# Nanobody variants against ParE

The target is the plasmid stabilization system protein ParE from Azospirillaceae.

Target sequence: MPRAFFHPLAEQDLKDITYFIAQDDVDRALAFAEELEAICQKRALFPAAGKACDHLLSGGRCFPYKNYIIYYRSVPKLNAIEILHILHGARDHERIMRDEHYGH

Starting nanobody, numbered sequentially along the chain: QVQLQESGGGLVQAGGSLRLSCAASGFTFSDYSFGWYRQAPGKEREFVAWIFTNGGAMYADSVKGRFTISRDNAKNTVYLQMNSLKPEDTAVYYCARRNPYNPGGPDYWGQGTQVTVSS

Predicted complex (target, then binder):
Amino acid sequence: MPRAFFHPLAEQDLKDITYFIAQDDVDRALAFAEELEAICQKRALFPAAGKACDHLLSGGRCFPYKNYIIYYRSVPKLNAIEILHILHGARDHERIMRDEHYGH
Amino acid sequence: QVQLQESGGGLVQAGGSLRLSCAASGFTFSDYSFGWYRQAPGKEREFVAWIFTNGGAMYADSVKGRFTISRDNAKNTVYLQMNSLKPEDTAVYYCARRNPYNPGGPDYWGQGTQVTVSS
């Protein structure tokens, strides 16, 4: 079955989002983290459905979910996608991607 | 029948270590996430650590760097390794399970295991 796996940077993004929400409500934070994981696994079933985002992520794709944009690339040899970032829409995505050298 | 059985609590000197276990049965373990809460006398139950289905972990600030949560899907068991214990860690520790289809809090709790840290 197709799978999503998380780059360490995306794992950190998920942790940052979860800890931010947990300042208000830990149980809601845990639930949202699981929701984000589930939507990423659902995207792995249809890896080409996301929007091409070569400007921000060379060879990558993205899709929105609630207030976040999820960035990924296909890994065909593993029948998988790799989640590269999960970023709140208000953040400066271009600067974040350039600082981490994802290229274009 | 869903069961969560904690073990591994006890009396330990400050600076010592304990490993708590939570044995789960009556459901498909790998489909759920788990965690630990604790309750000291006269205080409200507080979050300690959580482990997601993918193995990712989250910790309360008060235990970061000292406690490590893990899971073994083959043994249907969740662990809490507690190092560098302090008297303020004294509490009853509860294992909890979260239903991934329910946005609320944990839906099952263990009976608790007492951890006492003496100076």

All structures and binding changes described here are computed predictions, not laboratory observations.

## Candidate 1

The binder takes two swaps, Asn54 to Leu in CDR2 and Arg98 to Trp in CDR3. Asn54 hydrogen-bonds to target Glu37, while Arg98 lies against target Ala31 and forms a salt bridge with Glu34.

Predicted affinity falls, and the starting design remains the current lead. No reliable complex emerges. Both swaps replace a polar partner of a glutamate with a hydrophobic group, so either could be responsible.

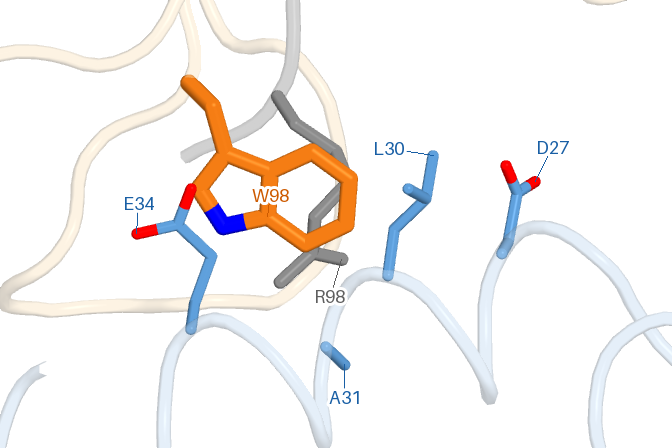
Arg98 to Trp, with the old side chain gray, the new one orange, and target Asp27, Leu30, Ala31 and Glu34 blue. These views use one predicted model apiece and draw its polar contacts as dashes; the discussion ignores those that don't recur across predictions.

## Candidate 2

Trp50 to Leu changes a CDR2 residue that rests on target Leu30. The swap is predicted to weaken binding greatly and is dropped. The binder's placement becomes uncertain. Leucine is still hydrophobic, so the loss probably reflects a need for the broad indole ring, whether to cover the target or to support neighboring binder residues.

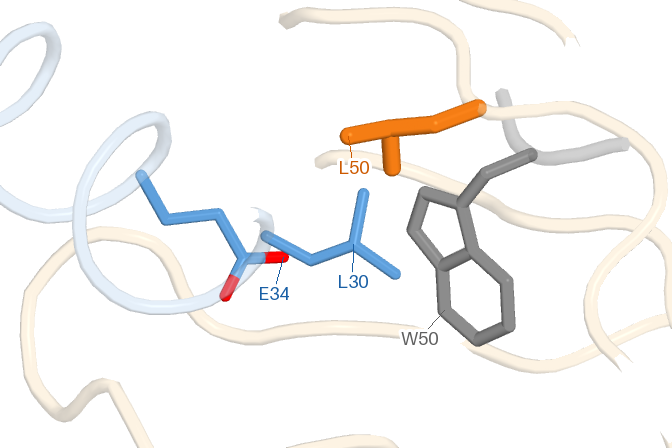
Trp50 to Leu beside target Leu30 and Glu34.

## Candidate 3

Ala57 to Thr alters a CDR2 position that only grazes target Lys15 and Tyr19. This candidate is superior by the score and becomes the current lead. Threonine makes the same marginal contacts, so they do not explain the gain.

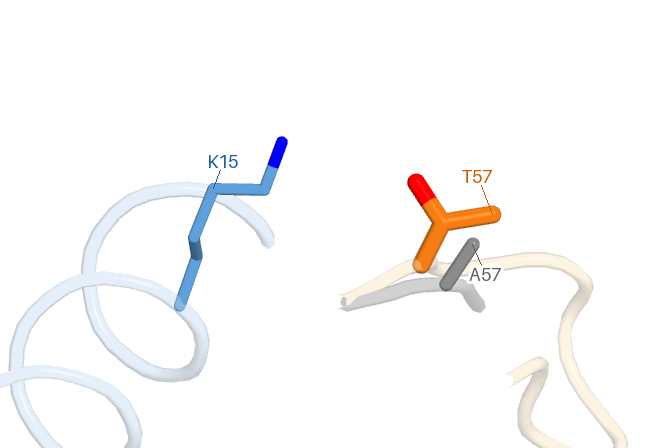
Ala57 to Thr near target Lys15.

## Candidate 4

Met58 to Leu in CDR2 comes with Pro100 to Ile in CDR3. Met58 sits against target Thr18 and Tyr19, and Pro100 against target Glu34.

The pair is predicted to diminish binding and is not kept. Both new residues preserve those contacts, Leu58 also reaches target Leu30, and binder Thr53 gains a hydrogen bond to target Glu37. The contacts leave the decline unexplained, although losing proline's rigidity could loosen CDR3.

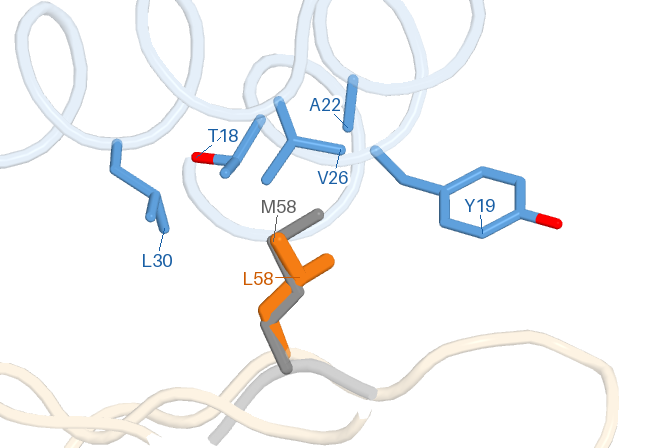
Met58 to Leu among target Thr18, Tyr19 and Leu30.

## Candidate 5

Arg98 to Asp reverses a charge. In the current lead, the arginine runs along target Leu30 and Ala31 and pairs with Glu34. Predicted affinity falls sharply, so arginine stays. The variant has no dependable binding position, plausibly because a short acidic side chain gives up the packing and repels Glu34.

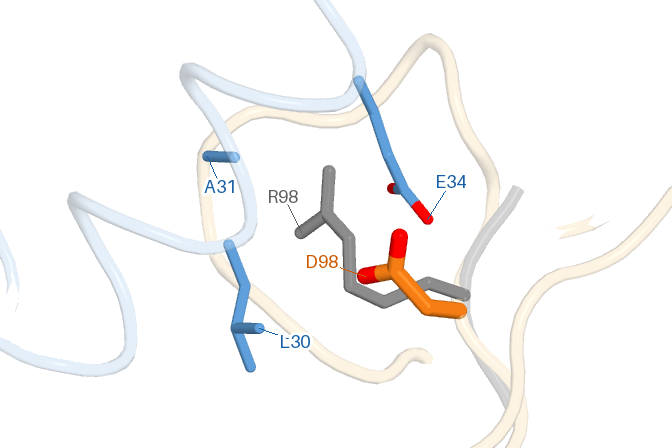
Arg98 to Asp, overlaid on the earlier design's pose, with target Leu30, Ala31 and Glu34.

## Candidate 6

Met58 to Phe puts an aromatic ring where methionine meets target Thr18 and Tyr19. The swap is predicted to be harmless but of no clear benefit, and the current lead is unchanged.

Phe58 keeps both contacts and adds target Ala22 and Leu30. However, target Tyr19 loses its hydrogen bond to the backbone of binder Tyr59 and its contact with binder Lys64. The gains and losses may cancel.

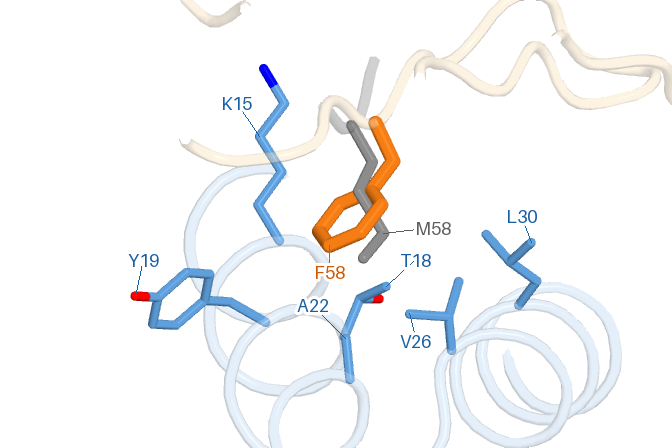
Met58 to Phe with target Thr18, Tyr19, Ala22 and Leu30.

## Candidate 7

This candidate combines Asn54 to His and Met58 to Thr. Asn54 hydrogen-bonds to target Glu37, and Met58 covers target Thr18 and Tyr19. It is inferior by the score and is set aside.

His54 touches target Phe6 and hydrogen-bonds to both Glu11 and Glu37. The smaller Thr58 retains only Thr18, and binder Phe52 loses target Leu30. Reduced hydrophobic packing may outweigh the extra polar contact, though the two swaps cannot be judged separately.

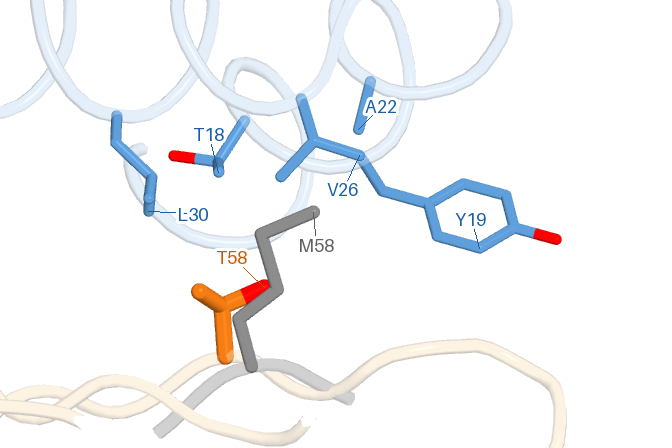
Met58 to Thr facing target Thr18, Tyr19 and Leu30.

## Candidate 8

Tyr59 to Leu accompanies Arg98 to Glu. The backbone of Tyr59 hydrogen-bonds to target Tyr19, while Arg98 contacts target Leu30, Ala31 and Glu34. Together the swaps are predicted to be very harmful, and neither is kept. The complex cannot be modelled with confidence. Repulsion between binder Glu98 and target Glu34 would fit the aspartate result, but Leu59 may contribute.

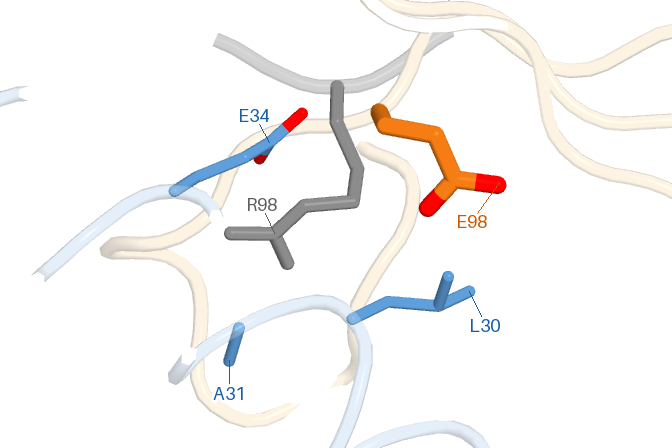
Arg98 to Glu, superimposed on the earlier design's pose, beside target Leu30, Ala31 and Glu34.

## Candidate 9

Ser33 to Tyr enlarges a CDR1 residue that hydrogen-bonds to target Glu34. The swap is predicted to diminish binding severely, so serine stays. No convincing bound arrangement is found. Tyrosine also has a hydroxyl, but carries it on a large ring that probably cannot fit so close to the target helix.

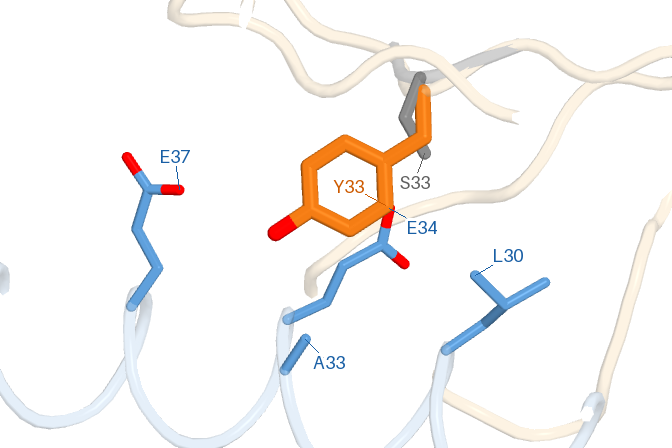
Ser33 to Tyr, placed on the earlier design's pose, with target Leu30, Ala33, Glu34 and Glu37.

## Candidate 10

Arg98 to Ser puts a small, neutral residue in place of the one spanning target Leu30, Ala31 and Glu34. The candidate is far inferior by the score and is dropped. Its position on the target is unresolved. Serine adds no negative charge, suggesting that simply losing arginine's salt bridge and packing is costly.

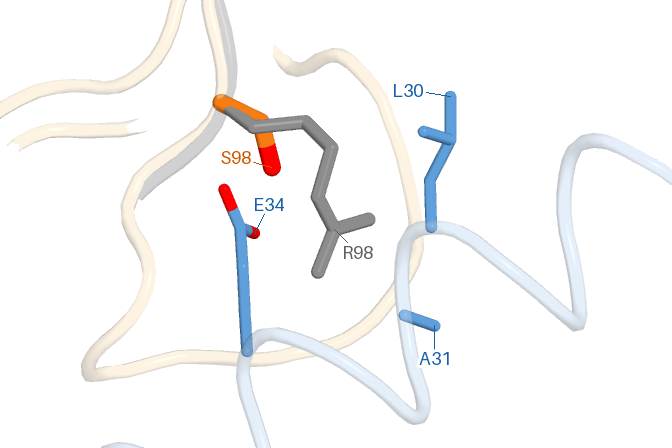
Arg98 to Ser, overlaid on the earlier design's pose, near target Leu30, Ala31 and Glu34.

## Candidate 11

Arg98 to Leu offers a hydrophobic side chain where arginine touches target Leu30 and Ala31 and pairs with Glu34. Predicted affinity falls steeply, and the current lead stands. There is no trustworthy complex to inspect, but leucine's nonpolar surface apparently cannot replace arginine's reach and positive charge.

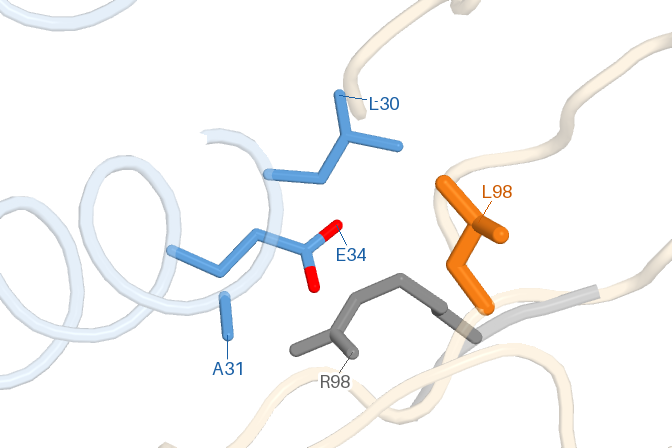
Arg98 to Leu, set on the earlier design's pose, with target Leu30, Ala31 and Glu34.

## Candidate 12

CDR2 takes two swaps, Asn54 to Ser and Gly56 to Ile. Asn54 hydrogen-bonds to target Glu37, whereas Gly56 has no consistent target contact. The pair is predicted to strengthen binding, and both join Thr57 in the current lead.

Ser54 keeps the Glu37 bond and touches target Phe6. Ile56 lies against target Glu11 and Lys15, and binder Phe52 gains contact with Glu37. The interface probably benefits from this wider packing, since even charged residues have carbon stems that an isoleucine can cover. Neither swap can be credited alone.

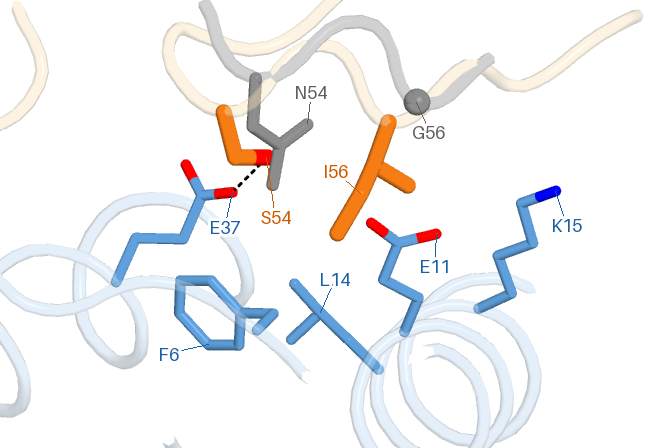
Gly56 to Ile and Asn54 to Ser with target Phe6, Glu11, Leu14, Lys15 and Glu37.

## Candidate 13

Arg98 to Ser returns, now with Pro106 to Ile. Arg98 still engages target Leu30, Ala31 and Glu34, while Pro106 in CDR3 just brushes target Asp27. The combination is predicted to weaken binding and is not carried forward.

Ser98 scarcely reaches Glu34, Ile106 makes no lasting contact, and binder Tyr37 loses its hydrogen bond to Asp27. The missing salt bridge is a likely cause. The drop is smaller than in candidate 10, perhaps because the added CDR2 packing helps hold the binder in place.

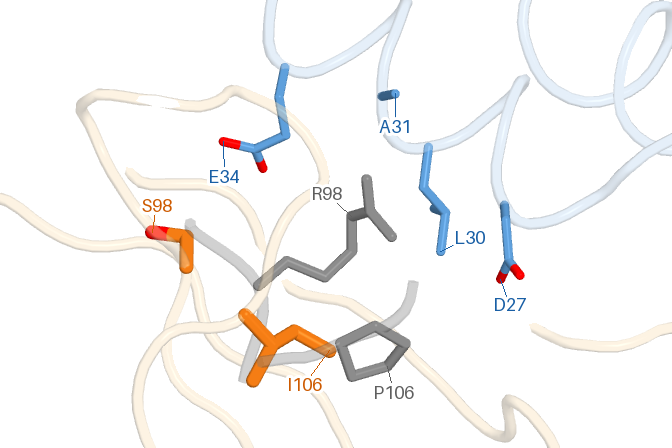
Arg98 to Ser and Pro106 to Ile with target Asp27, Leu30, Ala31 and Glu34.

## Candidate 14

Phe52 to Ile is paired with Asn99 to Tyr. Phe52 in CDR2 spreads over target Leu30, Ala33, Glu34 and Glu37, while Asn99 in CDR3 only skims Glu34. Predicted affinity falls, and both swaps are discarded.

Ile52 loses Leu30 and Ala33, and Tyr99 stays peripheral. Binder Arg98 loses target Ala31 but gains a salt bridge to Asp27, binder Trp50 gains a hydrogen bond to Glu34, and binder Ser54 adds packing against Glu37. These additions seemingly fail to replace the ring's hydrophobic coverage, although Tyr99 may have its own cost.

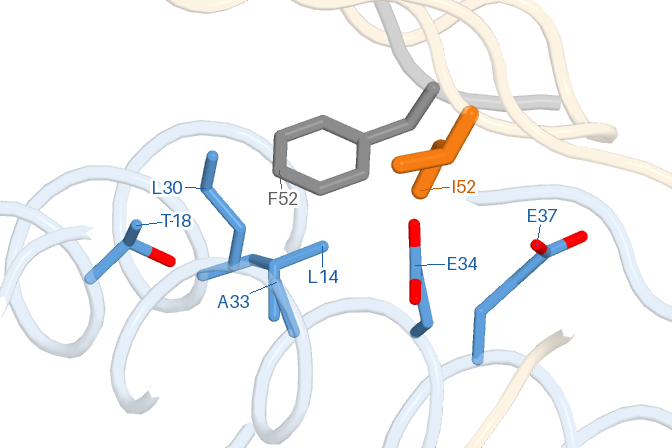
Phe52 to Ile against target Leu30, Ala33, Glu34 and Glu37.

## Candidate 15

Here Ser33 to Tyr is combined with Ile56 to Lys. Ser33 hydrogen-bonds to target Glu34, and Ile56 rests on target Glu11 and Lys15. The swaps are predicted to be highly harmful, so the current lead holds. No reliable placement results. Tyr33 was already costly alone and could account for this, leaving the effect of Lys56 unknown.

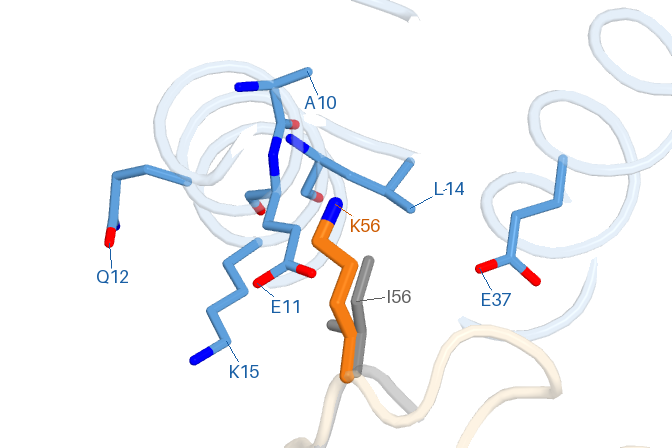
Ile56 to Lys, superimposed on the earlier design's pose, near target Glu11, Leu14 and Lys15.

## Candidate 16

Asn99 to Thr and Gly104 to Asn change CDR3 residues that lightly touch target Glu34 and Asp27, respectively. Predicted affinity is about level, and the swaps are not adopted.

Both new residues remain at the fringe. Binder Tyr101 gains a backbone hydrogen bond to Glu34 and packing against target Glu34 and Glu35, while binder Arg98 loses target Ala31. The loop appears to rearrange its contacts with little net benefit.

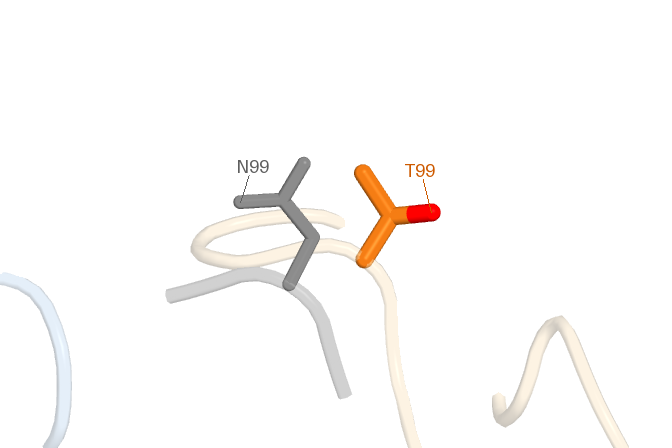
Asn99 to Thr, with no target residue near enough to draw.

## Candidate 17

Met58 to Phe is tried again, this time with Ser54 and Ile56 present. Methionine still contacts target Thr18 and Tyr19. The swap is predicted to boost binding and enters the current lead.

Phe58 covers Thr18, Tyr19 and target Ala22, and binder Asp61 now touches and hydrogen-bonds to Tyr19. In candidate 6, the same swap cost Tyr19 its other partners. That difference may explain the gain, and suggests that the ring's value depends on the surrounding loop.

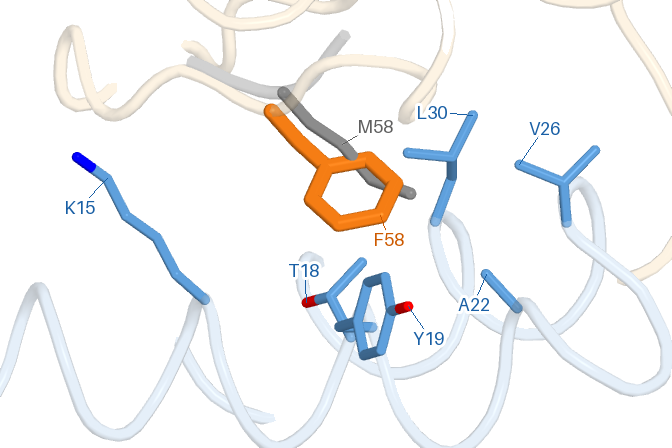
Met58 to Phe beside target Thr18, Tyr19 and Ala22.

## Candidate 18

Phe58 to Gln replaces the ring on target Thr18, Tyr19 and Ala22 with a flexible amide. The candidate is inferior by the score, so phenylalanine stays. Gln58 hydrogen-bonds to the backbone of target Lys15 and contacts Lys15 and Thr18, but leaves Tyr19 and Ala22. The new bond is probably worth less than the nonpolar packing it displaces.

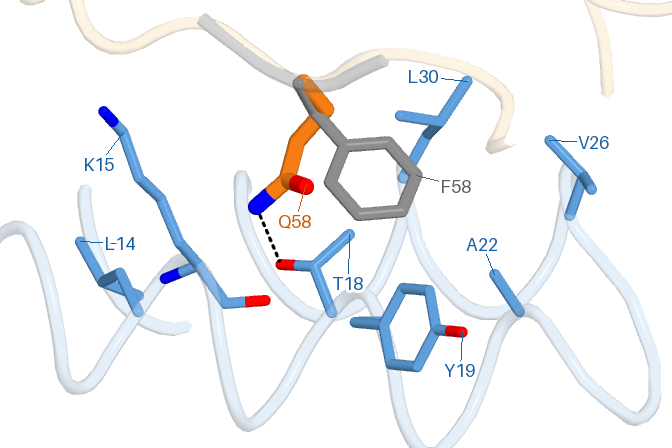
Phe58 to Gln with target Lys15, Thr18, Tyr19 and Ala22.

## Candidate 19

Ser33 to Glu puts a carboxylate where serine hydrogen-bonds to target Glu34. The swap is predicted to weaken binding substantially and is rejected. The bound geometry is uncertain. As with tyrosine, extra bulk is a likely problem, here compounded by facing a like charge.

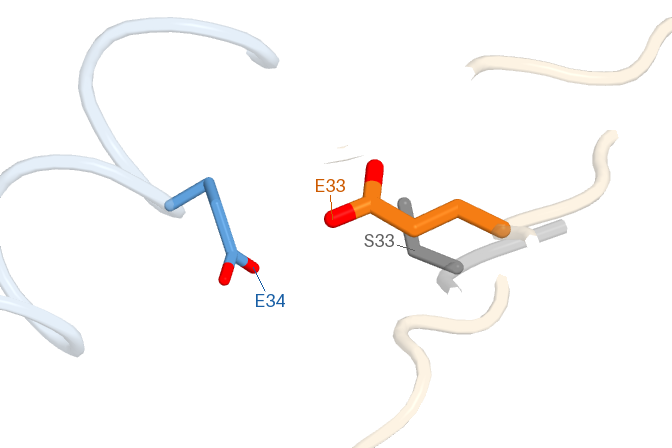
Ser33 to Glu, overlaid on the earlier design's pose, opposite target Glu34.

## The best design and what ParE favors

Candidate 17 is the best overall, far superior to the start by the score and with a confidently modelled interface. It carries Asn54 to Ser, Gly56 to Ile, Ala57 to Thr and Met58 to Phe, all in CDR2.

Final sequence: QVQLQESGGGLVQAGGSLRLSCAASGFTFSDYSFGWYRQAPGKEREFVAWIFTSGITFYADSVKGRFTISRDNAKNTVYLQMNSLKPEDTAVYYCARRNPYNPGGPDYWGQGTQVTVSS

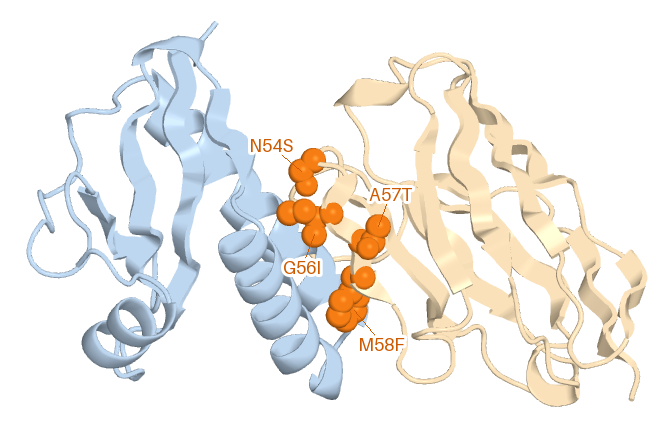
The whole final complex, with the target pale blue, the binder pale orange and the side chains that differ from the start as orange spheres.

On this mostly helical site, the predictions favor polar partners for the target's acidic residues. Target Glu34 takes a hydrogen bond from the small binder Ser33 and a salt bridge from the long, positive Arg98. Binder Ser54 bonds to target Glu37, and framework Tyr37 to target Asp27.

They also favor broad hydrophobic coverage. Binder Phe47, Trp50 and Phe52 gather around target Leu30. Binder Ile56, introduced together with Ser54, extends the interface over target Phe6, Glu11, Leu14 and Lys15. With that loop in place, binder Phe58 suits the target's Thr18, Tyr19 and Ala22 patch, supported by binder Asp61. Thr57 is favored without an evident contact to explain it.

The predictions argue against bulk or negative charge at binder position 33, neutral or acidic replacements for Arg98, smaller aliphatic residues at 50 and probably 52, and polar side chains at 58. Added contacts alone are a poor guide, since several candidates gain hydrogen bonds while their predicted affinity falls.